# Antibody variants against an isopropylmalate dehydrogenase-like domain-containing protein

Target sequence: MAGHNIVVFAGDHAGPEVVAEGIKVLKAIEQHSPSAGKFNLQDHLLGGCSIDATGSPLTDEALAAANAADAVLLGAIGGPK

Starting antibody Fv, numbered sequentially along each chain: VH: QVQLQESGPGLVKPSETLSLTCTVSGGSIEGYYYYWGWIRQPPGKGLEWIGSITYYGILRYNPSLKSRVTISVDTSKNQFSLKMNSMTAADTAVYYCARQANYYYYGSRSDLRGYFDYWGQGTLVTVSS VL: QSALTQPPSVSGAPGQRVAISCTGSSAKIKLRSPVHWYQQLPRTAPKLLIYGKDKRASGVPDRFSGSQSGTSASLVITGLQPEDEADYFCQSFDYNRMYAVFGTGTKVTVL

Structure prediction before any mutation:
């Protein structure tokens, strides 16, 4: 059974809420269409929250993970504080 | 007030799989701004983070343990679980579940977070033949 | 998992001041994120003590304070009391690799 690797950039403010609701759709797809495979979700920071935490809007590690992933899920990305 | 309690067997045979469950009470596991984590502590030693999960399925794993670890959530039971394969004597430890504050919460970015604010009491798991 | 480095032990008489350092131990784990501190009394679970470098968790006396500069953080206990005898752990989160890192732990002994 194939897995689908997704990198999630939830972002800040309402980003986690938006991403959570989007992921529930992916879970429904897994349940209703088992042949679609499973969605494997890991997260990284992008934009303002990444600058606050790491000094960069997109770290080399996050970029590498996104490039290796099958898809990217974006939430609500803002600027630095 | 949120409370966490670990449950599962205290004794596991070498090479077998550890299975633990953490029950959350006094609050909902369905928080958008929290991860639910597992941390372990060998007797007389320090703390090692195992992994964390959001209630909707985003996973973080300690890279050194990732190949043996599965963390899952059952929102209908307000629980999350740990499975760890191929247990050895080196895995003997007290296992804690804990709530991990995410880096941010809605409407404010005052400080980066990532701390564990509520902990279970811990459960000793011994790996012995 | 790489650990944050702490002194194995510190000691002080009642009423004295003790300080516990927490420093990065690997080039792959940088102490750029806020450091948090936990108190672990004997045979109990860790309890959040200081978060976000310098903020006290609810119910924590003001004799506990935290600070952080560069790749180093410090927990200071002033007016040391017998009930402060415990293990103390720092913790940070590596936002490059998205994982939690705990310090090696420090035993505080009250003489």
């Amino acid at each position: 059974m194939a897995g689908h690797n997704i990198v999630v950039f939830a972002g800040d403010h309402a980003g986690p809420e938006v991403v959570a609701e989007g992921i529930k759709v992916l879970k429904a797809i897994e349940q209703h269409s088992p042949s679609a495979g499973k969605f494997n979700l890991q997260d990284h920071l992008l934009g303002g929250c990444s600058i606050d935490a790491t000094g960069s809007p997109l770290t080399d590690e996050a970029l590498a993970a996104a490039n290796a992933a099958d898809a990217v899920l974006l939430g609500a990305i803002g600027g630095p504080k | 007030q949120v409370q966490l309690q670990e449950s599962g067997p205290g004794l596991v045979k070498p090479s077998e799989t550890l299975s633990l469950t953490c029950t959350v009470s006094g609050g909902s596991i369905e928080g958008y701004y929290y991860y639910w984590g597992w941390i372990r502590q060998p007797p007389g030693k320090g703390l090692e983070w195992i992994g964390s999960i959001t209630y909707y399925g985003i996973l973080r794993y300690n890279p050194s343990l990732k190949s043996r670890v599965t963390i899952s959530v059952d929102t209908s039971k307000n629980q999350f679980s740990l499975k760890m394969n191929s247990m050895t004597a080196a895995d003997t430890a007290v296992y804690y579940c804990a709530r991990q504050a995410n880096y941010y919460y809605y409407g404010s970015r005052s400080d980066l977070r990532g701390y564990f604010d509520y902990w279970g009491q811990g459960t000793l798991v011994t790996v012995s033949s | 998992q790489s650990a944050l480095t702490q002194p194995p032990s510190v000691s002080g008489a009642p009423g004295q001041r003790v300080a516990i350092s927490c420093t990065g131990s690997s080039a792959k784990i940088k102490l750029r994120s806020p450091v948090h501190w936990y108190q672990q009394l004997p045979r109990t679970a860790p309890k959040l003590l200081i978060y976000g470098k310098d903020k006290r968790a609810s119910g924590v006396p003001d004799r506990f304070s935290g600070s952080q500069s560069g790749t180093s953080a410090s927990l200071v206990i002033t007016g040391l009391q017998p009930e402060d005898e415990a293990d103390y752990f720092c913790q940070s989160f590596d936002y490059n690799r998205m994982y939690a890192v705990f310090g090696t732990g420090t035993k505080v002994t009250v003489l």

All structures, and all verdicts on whether a swap strengthens, weakens or preserves binding, are computed rather than measured.

## Heavy-chain I58->V

Heavy-chain I58->V, in CDR-H2, is expected to hurt. Isoleucine rests against target V8, I23, Q42 and D43. The shorter valine keeps the last two and gains L41, but gives up the hydrophobic V8 and I23. Heavy-chain Y103 also loses its contacts with target G11, L45 and C49.

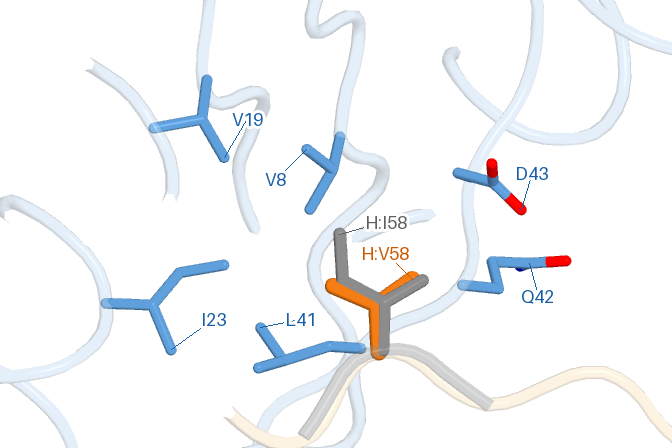
Heavy-chain I58->V near target V8, I23 and L41, with the old side chain gray, the new one orange and target residues blue. Only one of the repeated predictions is pictured each time, with dashes for its possible hydrogen bonds; the text goes by what most predictions agree on, which may be fewer bonds.

## Heavy-chain Y56->T, Y104->S and Y106->F

Heavy-chain Y56->T in CDR-H2, with Y104->S and Y106->F in CDR-H3, comes out far behind the starting design in the prediction. Threonine still meets target A20 and I23, but the other two replacements only graze target H13, where both tyrosines packed. Heavy-chain Y55 loses its hydrogen bond to target K24. Reduced aromatic packing may contribute, though no swap can be singled out.

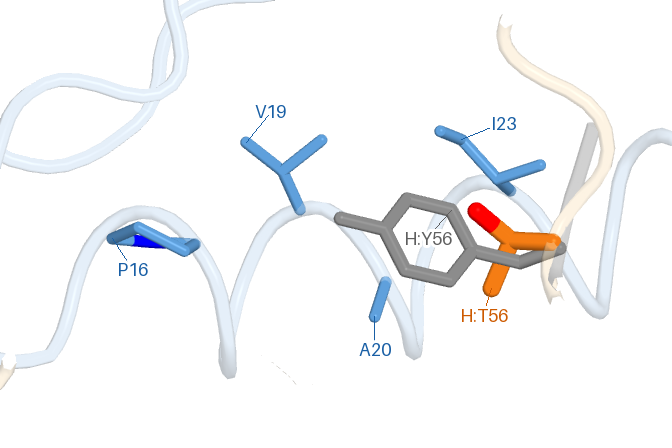
Heavy-chain Y56->T beside target A20 and I23.

## Heavy-chain Y106->R and G107->Y, light-chain N96->F

The calculation favors heavy-chain Y106->R and G107->Y combined with light-chain N96->F, and all three are carried forward. In CDR-L3, phenylalanine keeps asparagine's contacts with target T54 and E61 and adds T59, plausibly because a ring covers the threonine methyl groups well. Arginine gives up tyrosine's packing on target H13, while position 107 only brushes that residue before and after. The gain belongs to the set.

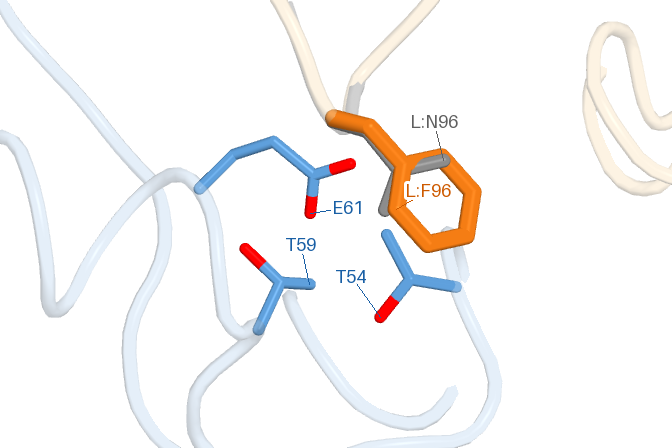
Light-chain N96->F with target T54, T59 and E61.

## Heavy-chain N102->S

Heavy-chain N102->S is expected to make little difference and is not kept. Neither small polar residue maintains contact with the target from this CDR-H3 position.

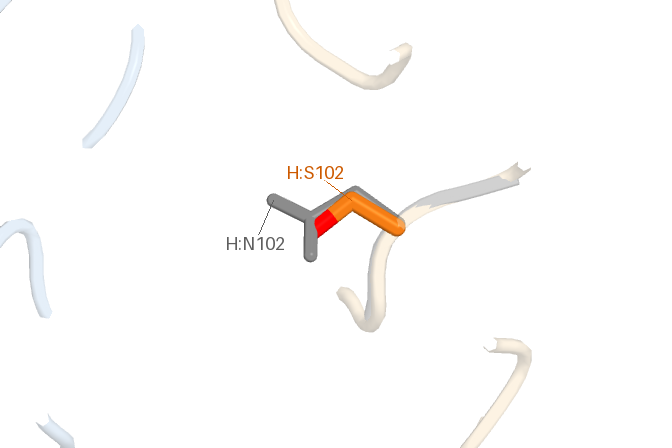
Heavy-chain N102->S, with no target residue close enough to draw.

## Heavy-chain G57->S, R60->P and L112->F

Together, heavy-chain G57->S, R60->P and L112->F are strongly disfavored by the calculation. Proline removes CDR-H2's salt bridge to target D43, serine skims the target as glycine did, and phenylalanine loses leucine's contact with target A53. The antibody shifts, breaking hydrogen bonds to target H13, E21 and K24. The missing salt bridge is a plausible cause, but is not tested alone here.

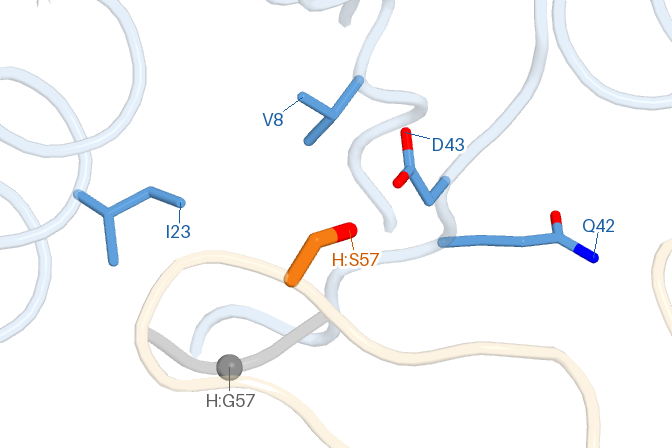
Heavy-chain G57->S near target Q42 and D43, with the old binder laid onto the new pose.

## Heavy-chain R60->K

Heavy-chain R60->K is expected to hurt badly. Lysine still forms a salt bridge with target D43 and adds a hydrogen bond to its backbone. However, neighboring heavy-chain L59 loses its backbone pairing with target L41, and CDR-H3 loses hydrogen bonds to target G11 and D52. Charge alone seems insufficient: arginine's reach and flat, branched tip may hold the loop in place.

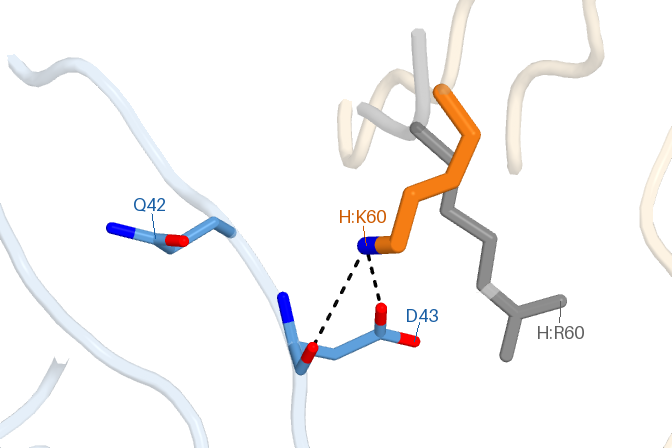
Heavy-chain R60->K beside target Q42 and D43.

## Heavy-chain L112->G

With heavy-chain L112->G, the prediction stays about level, and leucine is retained. Glycine drops the CDR-H3 contact with target A53, and heavy-chain S110 lets go of target D52, while heavy-chain Y33 gains a hydrogen bond to target E17. Leucine's packing appears dispensable.

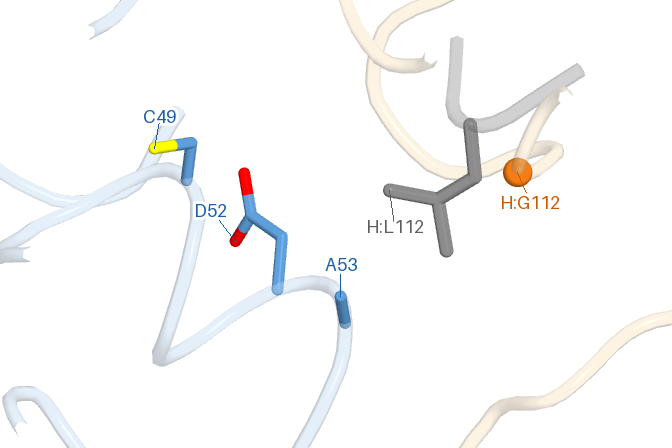
Heavy-chain L112->G near target C49, D52 and A53.

## Heavy-chain Y32->H

Heavy-chain Y32->H, in CDR-H1, is neutral in the calculation and is not adopted. Tyrosine lies against E17 and A20 of a target helix and hydrogen-bonds to its E21. The smaller histidine ring contacts P16 and E17 instead. A new hydrogen bond from heavy-chain Y33 to target E17 may offset the lost one.

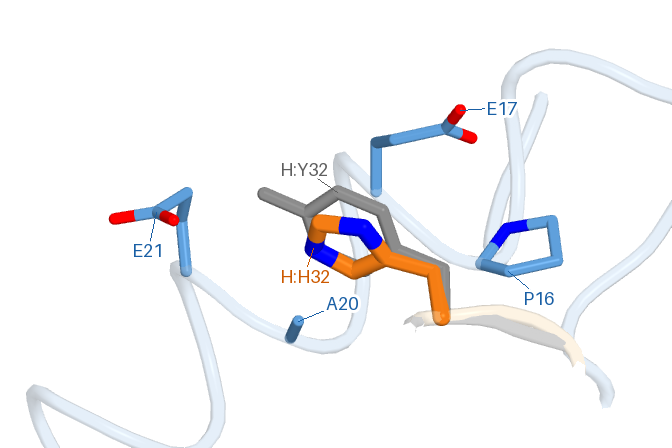
Heavy-chain Y32->H beside target P16, E17, A20 and E21.

## Heavy-chain G114->D

Heavy-chain G114->D comes out ahead in the prediction and joins the best design so far. Neither residue has a lasting target contact. Elsewhere, heavy-chain Y33 gains packing and a hydrogen bond with target E17, and heavy-chain Y104 reaches target D12, while heavy-chain Y103 leaves target G11, L45 and C49. Replacing a flexible glycine may reshape CDR-H3, but this is an inference.

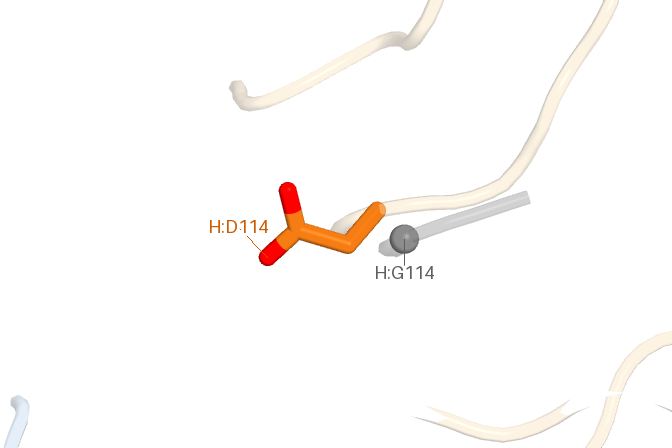
Heavy-chain G114->D, with no target residue close enough to draw.

## Heavy-chain I58->V with D114 present

On this updated design, heavy-chain I58->V is expected to leave binding about unchanged, and isoleucine stays. Valine again trades target V8 and I23 for L41. Heavy-chain R106, which by now forms a salt bridge with target D52, loses it. The same local change was costly earlier, so its effect seems to depend on the surrounding design.

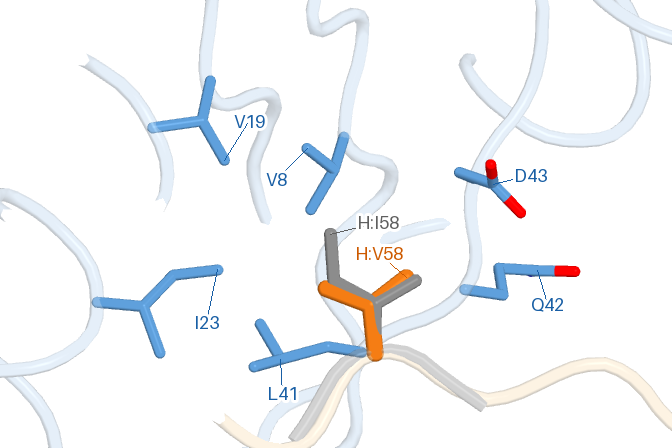
Heavy-chain I58->V near target V8, I23 and L41.

## Heavy-chain R106->H and R109->T, light-chain F96->N

The calculation disfavors heavy-chain R106->H and R109->T together with light-chain F96->N. Histidine loses arginine's packing on target G48 and its salt bridge to D52. Threonine gives up only a glancing contact with target K81. Asparagine keeps target E61 but releases T54 and T59. Either the lost charge pair or the lost ring could account for the decline.

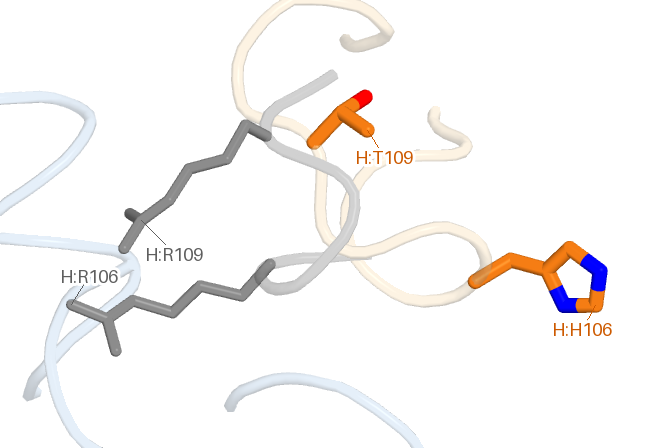
Heavy-chain R106->H and R109->T, with the old binder laid onto the new pose and no target residue close enough to draw.

## Heavy-chain Y107->Q

Heavy-chain Y107->Q comes out roughly even in the prediction, so tyrosine remains. Glutamine loses the ring's packing on target H13, and heavy-chain R106 separates from target G48 and D52. A new salt bridge between light-chain K28 and target E61 may compensate.

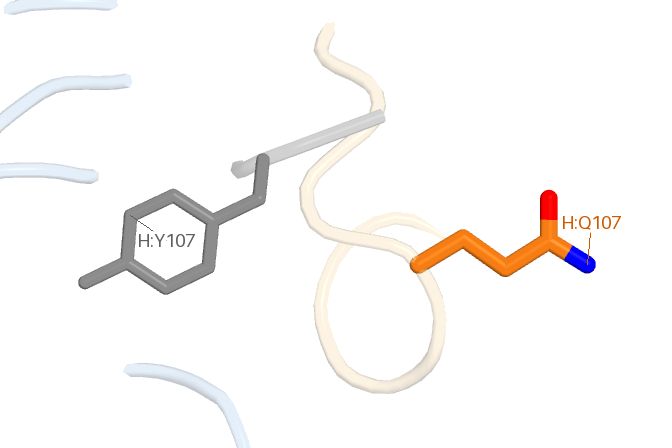
Heavy-chain Y107->Q, with the old binder laid onto the new pose and no target residue close enough to draw.

## Heavy-chain A101->P

Heavy-chain A101->P is expected to help and is carried forward. Like alanine, proline makes no stable target contact. Heavy-chain Y103 now packs against target H13 while heavy-chain Y107 leaves it, and light-chain R32 meets target A53 and T54. Proline restricts the backbone, which may steady CDR-H3 in a useful shape.

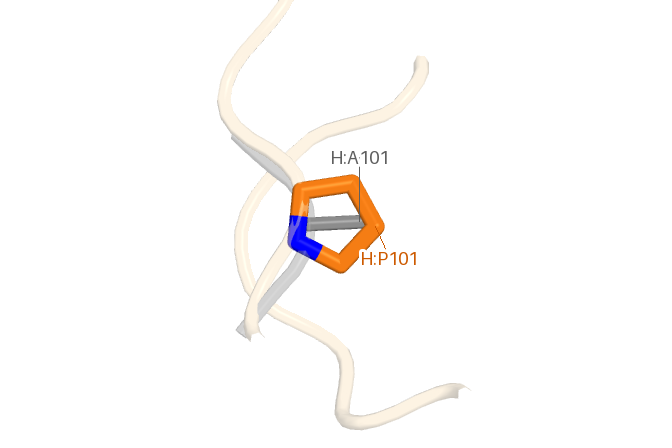
Heavy-chain A101->P, with no target residue close enough to draw.

## Heavy-chain Y107->G and D114->G, light-chain F96->N

Restoring three starting residues through heavy-chain Y107->G and D114->G and light-chain F96->N falls far behind the best design so far in the prediction. Asparagine only grazes target T54, T59 and E61, where phenylalanine packed. Neither heavy-chain position has a firm contact before or after, yet heavy-chain Y103 and Y104 lose packing and a backbone hydrogen bond, respectively, at target H13. Two added glycines may loosen the loop, though their effect cannot be separated from the light-chain swap.

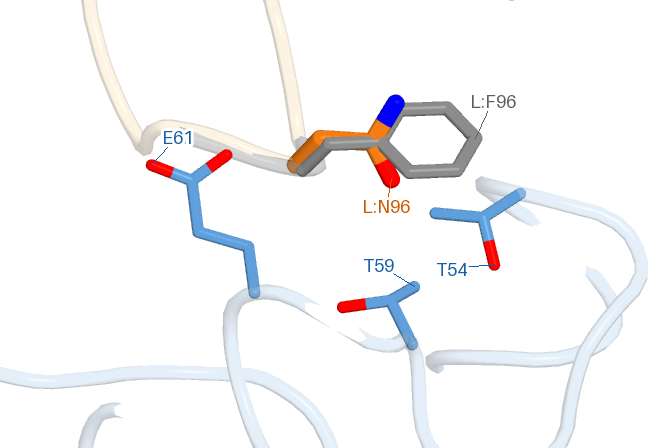
Light-chain F96->N beside target T54, T59 and E61.

## Heavy-chain R60->T

Heavy-chain R60->T is heavily disfavored by the calculation. Short, uncharged threonine scarcely reaches target D43, so the salt bridge disappears. Heavy-chain Y33, Y103 and Y104 also lose interactions with target H13. Taken with the lysine result, this suggests that arginine's shape and charge help position the wider interface.

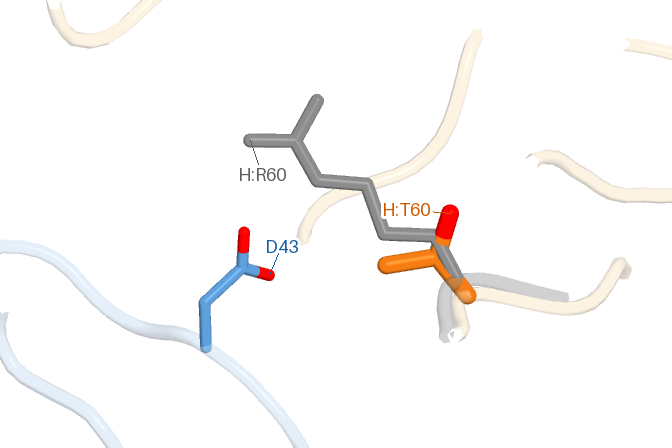
Heavy-chain R60->T beside target D43.

## Light-chain Y95->S

Light-chain Y95->S, in CDR-L3, is expected to hurt. Tyrosine covers the nonpolar target residues L45 and A53, which the small, polar serine only brushes. Heavy-chain Y103 and R106 also lose packing on target H13 and D52, respectively. This patch appears to need a broad side chain.

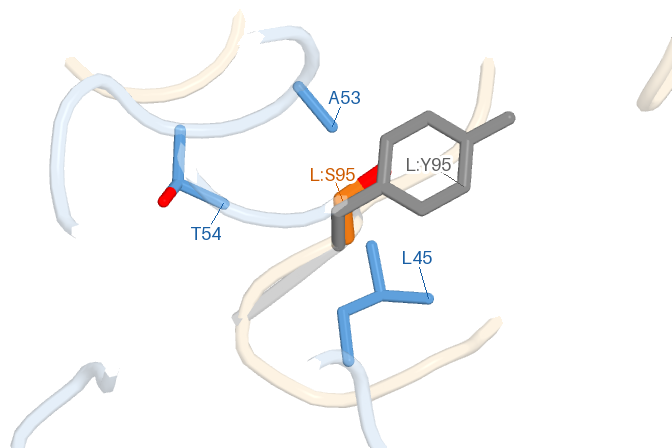
Light-chain Y95->S near target L45, A53 and T54.

## The resulting design

The best design overall carries heavy-chain A101->P, Y106->R, G107->Y and G114->D, plus light-chain N96->F. It comes out far ahead of the start in the prediction, and its interface is modelled with confidence.

Final sequence: VH: QVQLQESGPGLVKPSETLSLTCTVSGGSIEGYYYYWGWIRQPPGKGLEWIGSITYYGILRYNPSLKSRVTISVDTSKNQFSLKMNSMTAADTAVYYCARQPNYYYRYSRSDLRDYFDYWGQGTLVTVSS VL: QSALTQPPSVSGAPGQRVAISCTGSSAKIKLRSPVHWYQQLPRTAPKLLIYGKDKRASGVPDRFSGSQSGTSASLVITGLQPEDEADYFCQSFDYFRMYAVFGTGTKVTVL

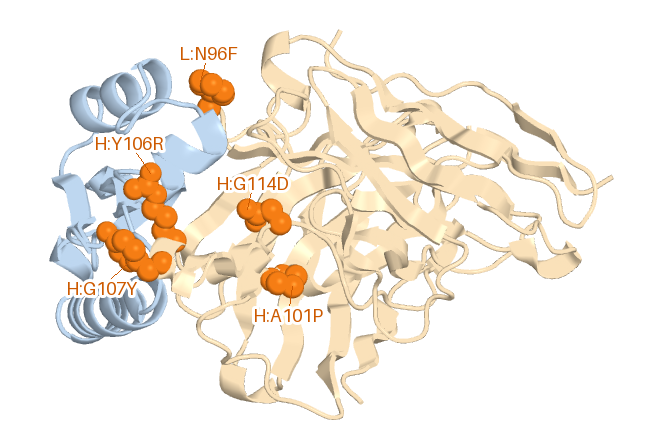
The final complex, with the target pale blue, the binder pale orange and side chains that differ from the start as orange spheres.

## What the target wants from a binder

The predictions most clearly favor arginine at heavy-chain 60, facing target D43; even lysine is a poor substitute. Beside it, heavy-chain L59 pairs with the backbone of target L41, and isoleucine at heavy-chain 58 covers target V8 and I23, with valine at best matching it.

Aromatic side chains carry much of the remaining modelled interface. Heavy-chain tyrosines 32, 33, 55 and 56 line the target helix around E17 to K24, and heavy-chain tyrosines 103 to 105 surround target H13, with heavy-chain R106 reaching target D52. Light-chain Y95 suits target L45 and A53. Light-chain F96 covers target T54 and T59, although it was only tested alongside other swaps.

The calculation also favors heavy-chain P101 and D114, probably for shaping CDR-H3, and tolerates the single swaps tried at heavy-chain 32, 102, 107 and 112. It argues against replacing heavy-chain R60, shrinking light-chain Y95, or removing several interface rings or arginines at once.